# Fitting a minibinder to a helical MIT domain surface

This site posed a problem of mixed chemistry: oily side chains lay among lysines, arginines and glutamates, so a binder had to cover the greasy patches without stranding the charges beside them. The target was an MIT domain-containing protein from Onchocercidae, possibly just one domain of it, and the binder was a helical miniprotein of 85 residues. All structures and outcomes here were computed, and none came from an assay.

Target sequence: MIVVKGSNEKTLAAVQLYRRAGKYLEAARIIFDIANDERLKQAEALRLKKLYVMGALLIEQYHEQNKSEIAKESTNKSDVRL

Starting binder: SRLRRRLRRFIRRKRDKFDRDFRDLANGNDDDDDDDDEEDIALALVAALRLSKGFPDLFDELRAIAEGIGSPEARELAEEFIAEA

In silico complex, binder last:
Amino acid sequence: MIVVKGSNEKTLAAVQLYRRAGKYLEAARIIFDIANDERLKQAEALRLKKLYVMGALLIEQYHEQNKSEIAKESTNKSDVRL
Amino acid sequence: SRLRRRLRRFIRRKRDKFDRDFRDLANGNDDDDDDDDEEDIALALVAALRLSKGFPDLFDELRAIAEGIGSPEARELAEEFIAEA
């Protein structure tokens, strides 16, 4: 059975793309999927810690973005021209 | 609540390390000096549970993960959080 290490790096690249696009929940979901898969494969505790911390931080970023969008909406409400 | 404040302090402390931790994960580097890995795992899962309350599918997944890890501390903290809700 061959261990494929490169697949996690491609998935982490997807997390970064979602994070940079401001899609924090999508990024967090991928992070937790990676963490759950690695947990079932008995990954090291340190690696799992980093994955879970990053997922929690991404969800926090979503909540901060939601607060910021409310503030922007109150100042940028004129974009409703359609 | 004491747990909610502990979780906020934990997350704030880890926020400064986010980009470093991401880079380490992508490179497969495990060069971290933290000595409280089991406690950090428990706190991270409970923080994620708290932050995911508005997203039932994510919340249920995280609950199953916390139960499957078998860490008594993580289970205790998760149960404390659920009891507060």
């Amino acid at each position: 059975m061959i261990v494929v290490k490169g697949s996690n790096e491609k998935t982490l690249a997807a997390v970064q793309l979602y994070r940079r696009a401001g899609k924090y929940l999508e990024a967090a979901r991928i992070i937790f999927d990676i963490a759950n898969d690695e947990r079932l494969k008995q990954a090291e505790a340190l690696r799992l810690k980093k994955l879970y911390v990053m997922g929690a931080l991404l969800i926090e970023q979503y909540h901060e973005q939601n607060k910021s969008e409310i503030a922007k909406e109150s100042t940028n409400k004129s974009d409703v021209r359609l | 609540s004491r747990l909610r404040r502990r979780l906020r302090r934990f997350i704030r402390r880890k926020r400064d390390k986010f980009d470093r931790d991401f880079r380490d994960l992508a490179n497969g580097n495990d060069d971290d000096d933290d000595d409280d890995d089991e406690e950090d795992i428990a706190l991270a899962l409970v923080a994620a549970l708290r932050l995911s309350k508005g997203f039932p599918d994510l919340f249920d997944e995280l609950r199953a993960i916390a139960e499957g890890i078998g860490s008594p501390e993580a289970r205790e903290l998760a149960e404390e959080f659920i009891a507060e809700a």

Every swap was in the binder, and each design was built from, and compared with, the best design so far.

## A48S, L62T and I69M

Binder A48 in helix 2 touched target F32 and A56, L62 in helix 3 also met F32, and loop residue I69 lay against target R39 and Y52. Predicted affinity was lower, and the binder could not be placed reliably. Hydroxyls beside the target's F32 ring may have been unwelcome, though no swap was tested alone.

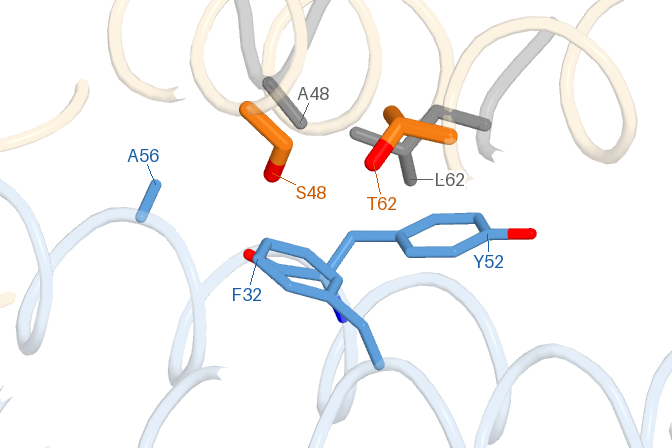
A48S and L62T near target F32, Y52 and A56, with old side chains gray, new ones orange and target residues blue. These views use one predicted model apiece and draw its polar contacts as dashes; a bond that most other predictions lack is treated as absent in the text.

## I11Y, A26H and D32Q

In helix 1, binder I11 grazed target A56, L57 and E60, while A26 touched target L12; loop residue D32 met target L46. This design was inferior by the score. Its binding position was uncertain, leaving no contacts to explain why.

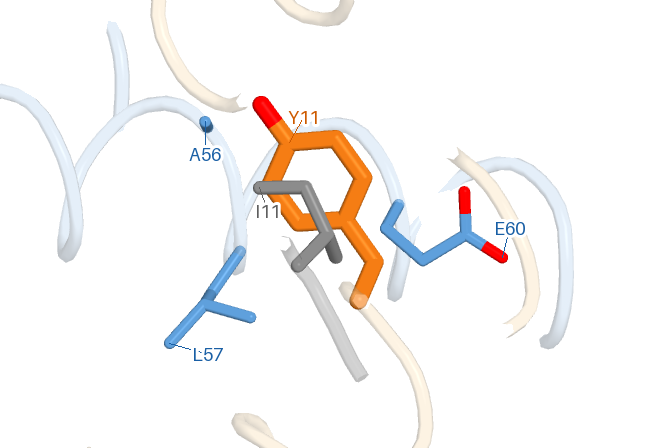
I11Y beside target A56, L57 and E60.

## F18D, A26N and I65H

Binder F18 in helix 1 covered target R19, M54, L57 and L58. A26 touched target L12, and I65 in helix 3 met target N36 and Y52. Predicted affinity was about the same, and the swaps were not kept. The new aspartate and asparagine hardly reached the target, but H65 hydrogen-bonded to target Y52. Gains may have offset losses, or the F18 ring mattered less than its contacts suggested.

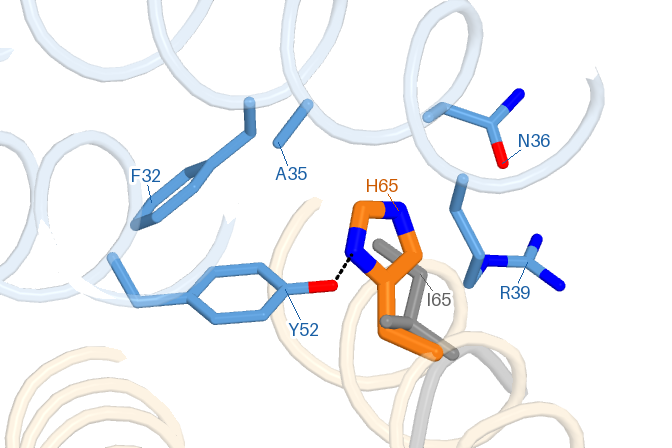
I65H among target F32, A35, N36, R39 and Y52.

## I65M

Here only binder I65, next to target N36 and Y52, was replaced. The score hardly moved, so isoleucine stayed. Methionine additionally reached target F32 and R39, while binder I41, L58 and I69 each gave up some contact, suggesting that packing was merely redistributed.

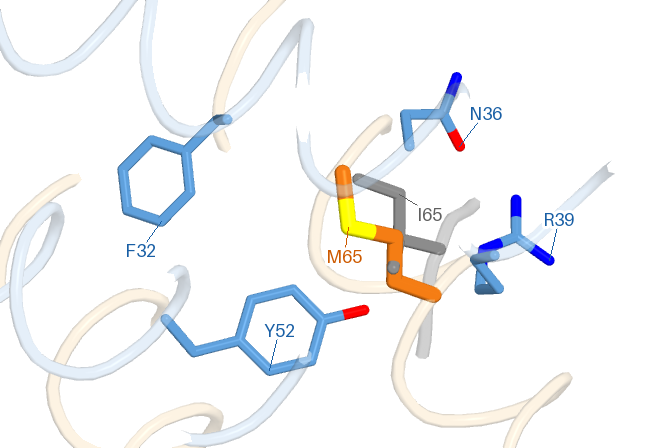
I65M with target F32, N36, R39 and Y52.

## D19E and D30E

Binder D19 in helix 1 formed a salt bridge with target R19, and loop residue D30 skimmed target L46 and K50. The modelled interface was no better or worse, and neither swap was adopted. E19 preserved the bridge and E30 rested against target K50, so the longer acids apparently did much the same job.

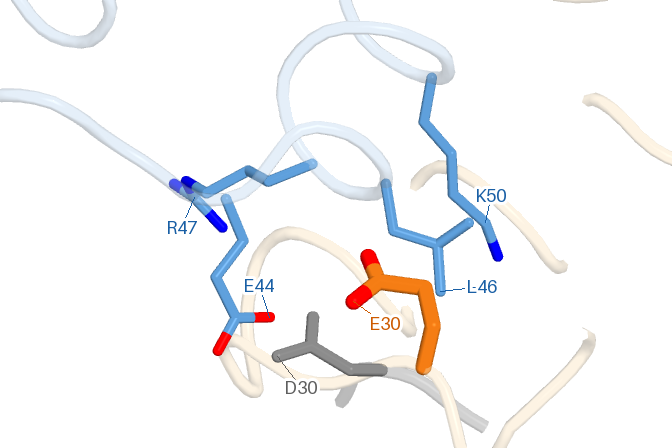
D30E near target E44, L46, R47 and K50.

## D19M, A26E and L58H

These swaps replaced binder D19, the partner of target R19; A26, beside target L12; and L58 in helix 3, against target F32 and I59. They were expected to reduce affinity, and no dependable complex emerged. Removing a salt bridge and putting polar groups by oily residues were both plausible costs.

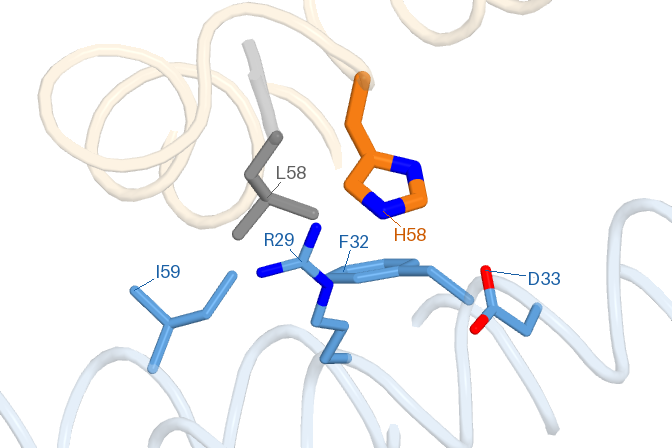
L58H with target R29, F32, D33 and I59.

## F18Y, L58Y and I69M

Binder F18 lay over target R19, M54, L57 and L58; the binder's own L58 met target F32 and I59; and I69 touched target R39 and Y52. The result was inferior by the score, with no trustworthy placement. The tyrosines may have fitted poorly, but I69M had also appeared in an earlier losing design.

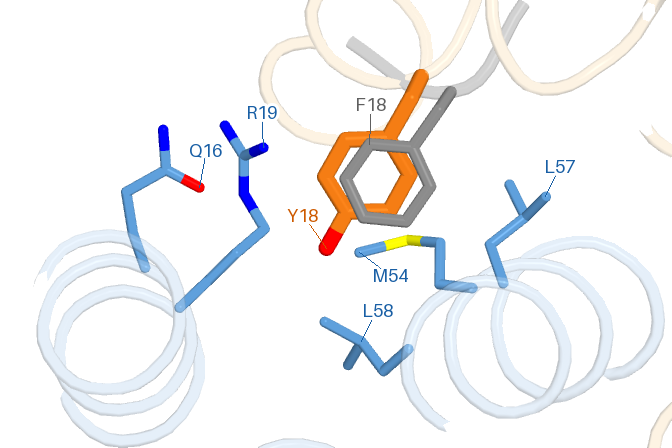
F18Y near target Q16, R19, M54, L57 and L58.

## I11L

Binder I11 made only glancing contact with target A56, L57 and E60. With leucine there, predicted affinity was much higher, and this became the best design so far. L11 settled against target L57. Leucine branches farther from the backbone than isoleucine and favors helices more, so better reach and a steadier helix may both have helped.

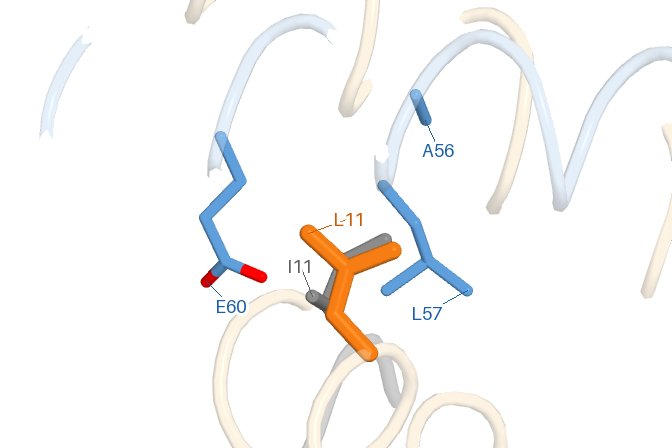
I11L beside target A56, L57 and E60.

## F18W, F22Q and D40N

Binder F18 covered target R19, M54, L57 and L58, and F22, one turn along, touched target L12, V15, Q16 and M54. D40 in helix 2 paired with target K49. The modelled interface deteriorated sharply. W18 kept the old ring's partners, but Q22 lost target L12 and V15, and salt bridges from binder positions 19, 37 and 40 disappeared. Reduced oily contact and lost charge pairing probably both counted.

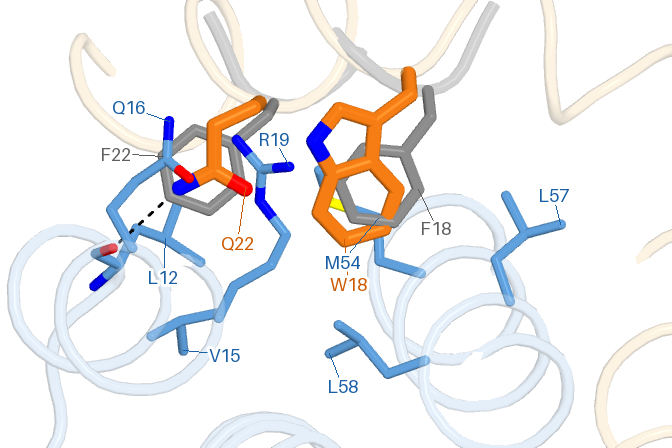
F18W and F22Q with target L12, V15, Q16, R19, M54, L57 and L58.

## D34E, I41F and F55L

Binder loop residue D34 formed a salt bridge with target K49, I41 in helix 2 touched target A45, K49 and Y52, and loop residue F55 met target L25 and Y62. Predicted affinity was lower. L55 kept those neighbors, and F41 traded target A45 for L48. Binder E34 drifted out of contact and D37 lost its bridge too, pointing to weaker pairing with target K49.

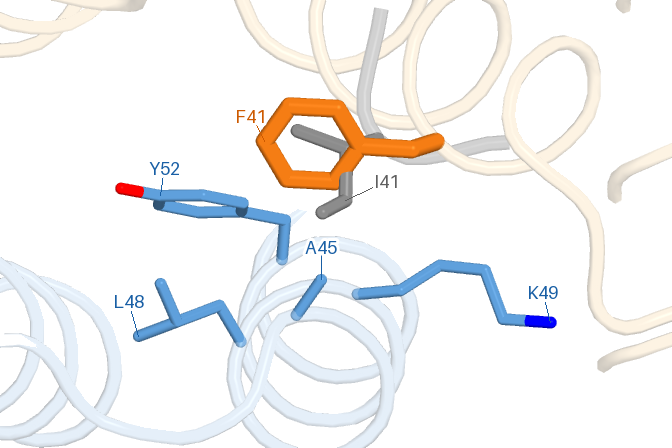
I41F among target A45, L48, K49 and Y52.

## F22Q and L51F

Binder F22 sat on the patch around target V15 and M54. L51 in helix 2 touched target I59, E60 and H63, with a backbone hydrogen bond to H63. The pair was expected to reduce affinity greatly, and the docking became uncertain. Lost nonpolar surface at 22 or crowding at 51 could have been responsible.

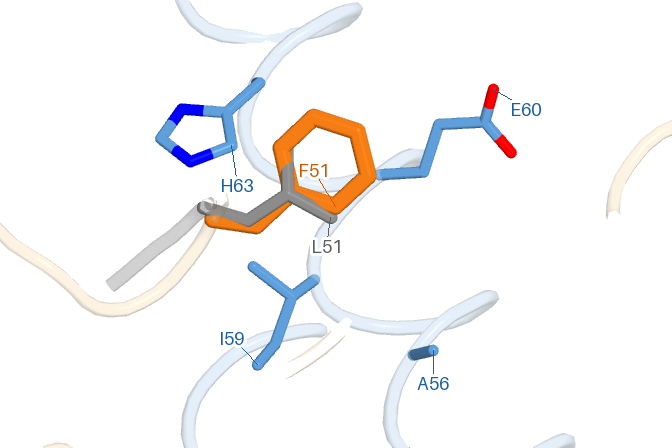
L51F beside target A56, I59, E60 and H63.

## L58M and G68R

In helix 3, binder L58 touched target F32 and I59, while G68 just brushed target R39. This design was far inferior by the score. M58 kept its neighbors and added target R29, but R68 brought a positive charge up against target R39. Repulsion was a likely cost, as was the loss of the bridges from binder D37 and D40 to target K49.

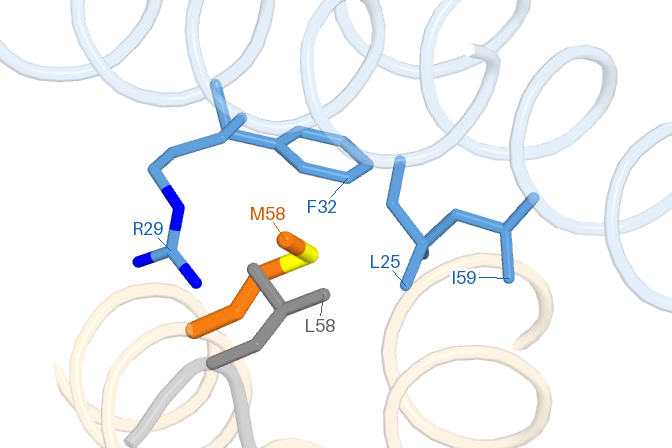
L58M with target L25, R29, F32 and I59.

## I41F and A44D

Binder I41 met target A45, K49 and Y52, and A44, a turn further along helix 2, nestled against target Y52 and V53. Predicted affinity was much lower, with no reliable binding geometry. Burying an aspartate there would probably be costly, although I41F was also suspect.

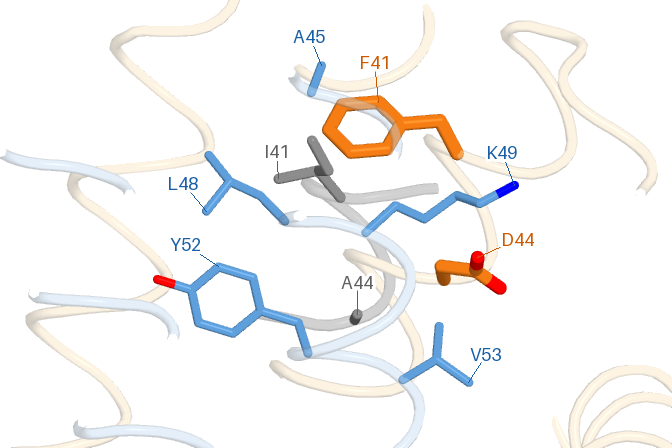
A44D and I41F near target A45, L48, K49, Y52 and V53.

## F18M and A26I

Binder F18 spanned target R19, M54, L57 and L58, whereas A26 was by now only just within reach of target L12. The modelled interface improved, making this the best design so far. M18 kept target M54, L57 and L58 and exchanged R19 for Q61; I26 lightly touched target L12 and Q16. A flexible methionine may have followed this surface better than a ring, but the swaps were not separated.

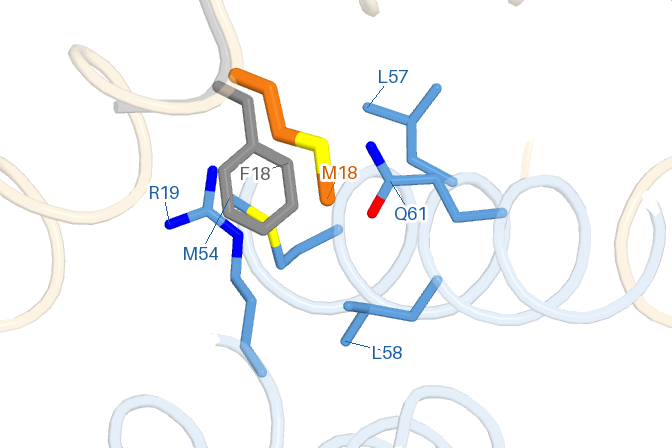
F18M with target R19, M54, L57, L58 and Q61.

## D21V and F22Q

Binder D21 in helix 1 grazed target K50 and M54, and F22 touched target V15, Q16 and M54. Together these swaps were expected to reduce affinity. V21 made firmer contact, and Q22 hydrogen-bonded to target R19 but lost V15. Every design carrying F22Q had fared worse, suggesting that the ring mattered, though that swap never came alone.

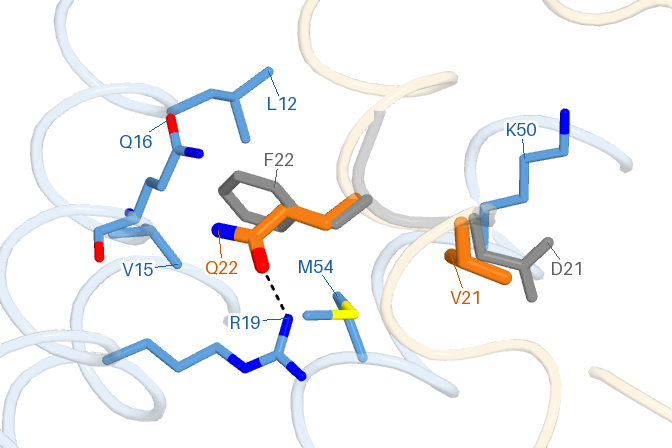
F22Q and D21V near target L12, V15, Q16, R19, K50 and M54.

## R15A, D37E and A48E

Binder R15 in helix 1 touched target L57 and formed salt bridges with E60 and E64. In helix 2, D37 paired with target K49, and A48 faced target F32 and A56. Predicted affinity fell steeply, and the complex was poorly defined. Alanine could not pair with the target's glutamates, and E48 presumably pushed a charge into a tight, oily spot.

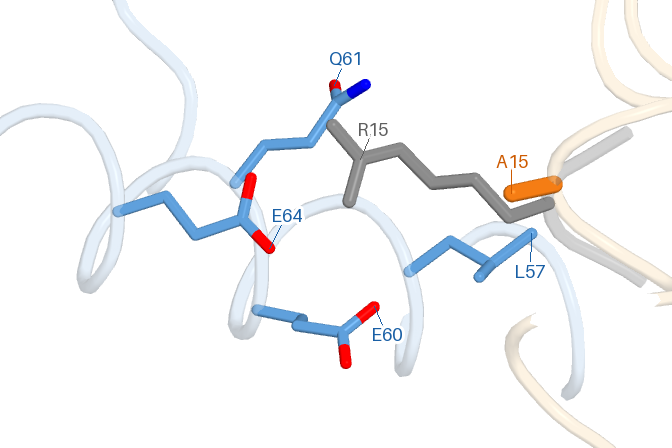
R15A, overlaid on the earlier design's pose, with target L57, E60, Q61 and E64.

## K14V and L25F

In helix 1, binder K14 touched target V53 and sat near the like-charged K49. Binder L25 met target K50, L51 and M54, its backbone hydrogen-bonding to target R47. The score marked this design as far inferior, and its placement was doubtful. Any relief from repulsion may have been outweighed by valine's poor helix propensity or by crowding at 25.

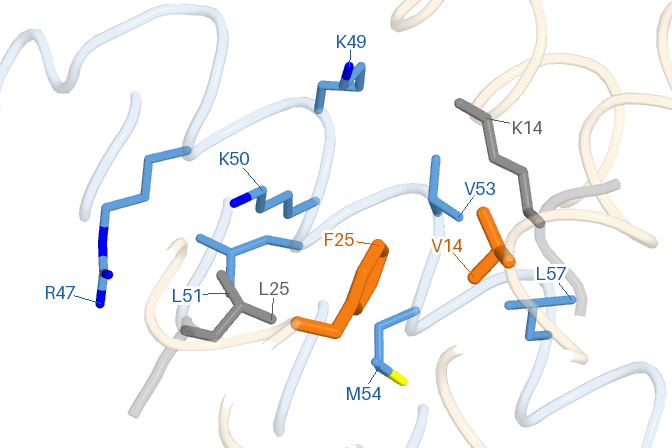
L25F and K14V, overlaid on the earlier design's pose, with target R47, K49, K50, L51, V53, M54 and L57.

## G28Y, E61Q and L62I

Binder loop residue G28 scarcely reached target R47. In helix 3, E61 sat close to the similarly negative target D33, and L62 touched target F32. Predicted affinity was higher, and this became the best design so far. Y28 lay against target R47, Q61 hydrogen-bonded to target D33 and met F32, and I62 kept its F32 contact. Turning repulsion into a hydrogen bond and laying a ring on an arginine could each have helped.

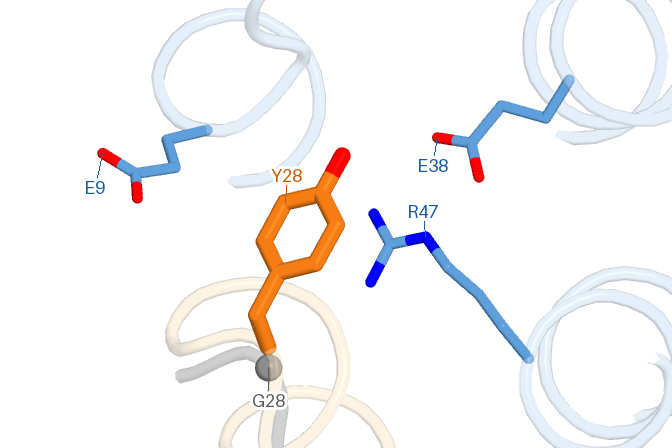
G28Y near target E9, E38 and R47.

## D40N, I41A and E76Q

Binder D40 formed a salt bridge with target K49, I41 touched target A45, K49 and Y52, and E76 in helix 4 had no lasting target contact. The modelled interface deteriorated badly. N40 could not keep the bridge, A41 lost target A45, and binder D19 no longer paired with target R19. Lost charge pairing and thinner packing were the likely causes.

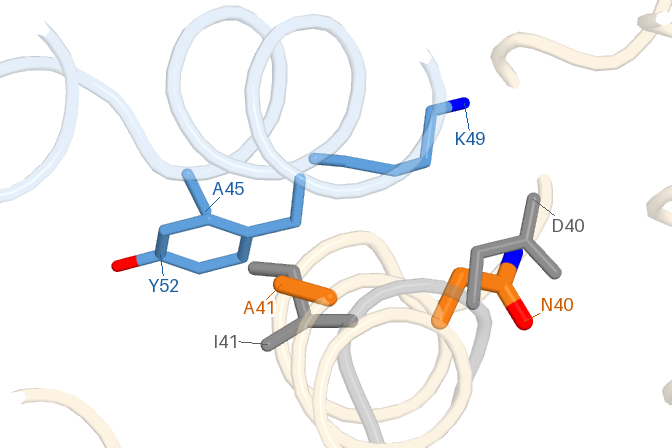
I41A and D40N with target A45, K49 and Y52.

## What the predictions favored

The best design overall carried I11L, F18M, A26I, G28Y, E61Q and L62I. It was far superior to the start by the score, and its interface was predicted with confidence.

Final binder: SRLRRRLRRFLRRKRDKMDRDFRDLINYNDDDDDDDDEEDIALALVAALRLSKGFPDLFDQIRAIAEGIGSPEARELAEEFIAEA

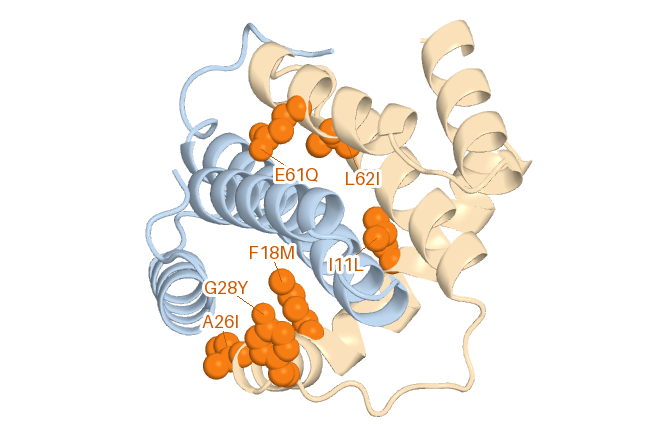
The final complex, with the target pale blue, the binder pale orange and side chains that differ from the start as orange spheres.

The predictions favored nonpolar side chains along binder helix 1: leucine at 11 against target L57, methionine at 18 over target M54, L57 and L58, phenylalanine at 22 by target V15, and leucine at 25 by target L51. Only I11L was shown to help on its own. Around target Y52, F32 and I59, the favored binder residues were small alanines at 44 and 48, isoleucine at 41 and leucines at 51 and 58. Position 65 tolerated alternatives.

At the edges, the models favored complementary charge: binder R15 for target E60 and E64, and acids at 37 and 40 for target K49. A neutral amide at 61 by target D33 and a tyrosine at 28 by target R47 were part of the last gain.

Judging from swaps made in combination, the predictions argued against polar groups at binder 22, 44 and 48, aromatic rings at 25, 41, 51 and 58, neutralizing D40, and placing a positive charge next to target R39.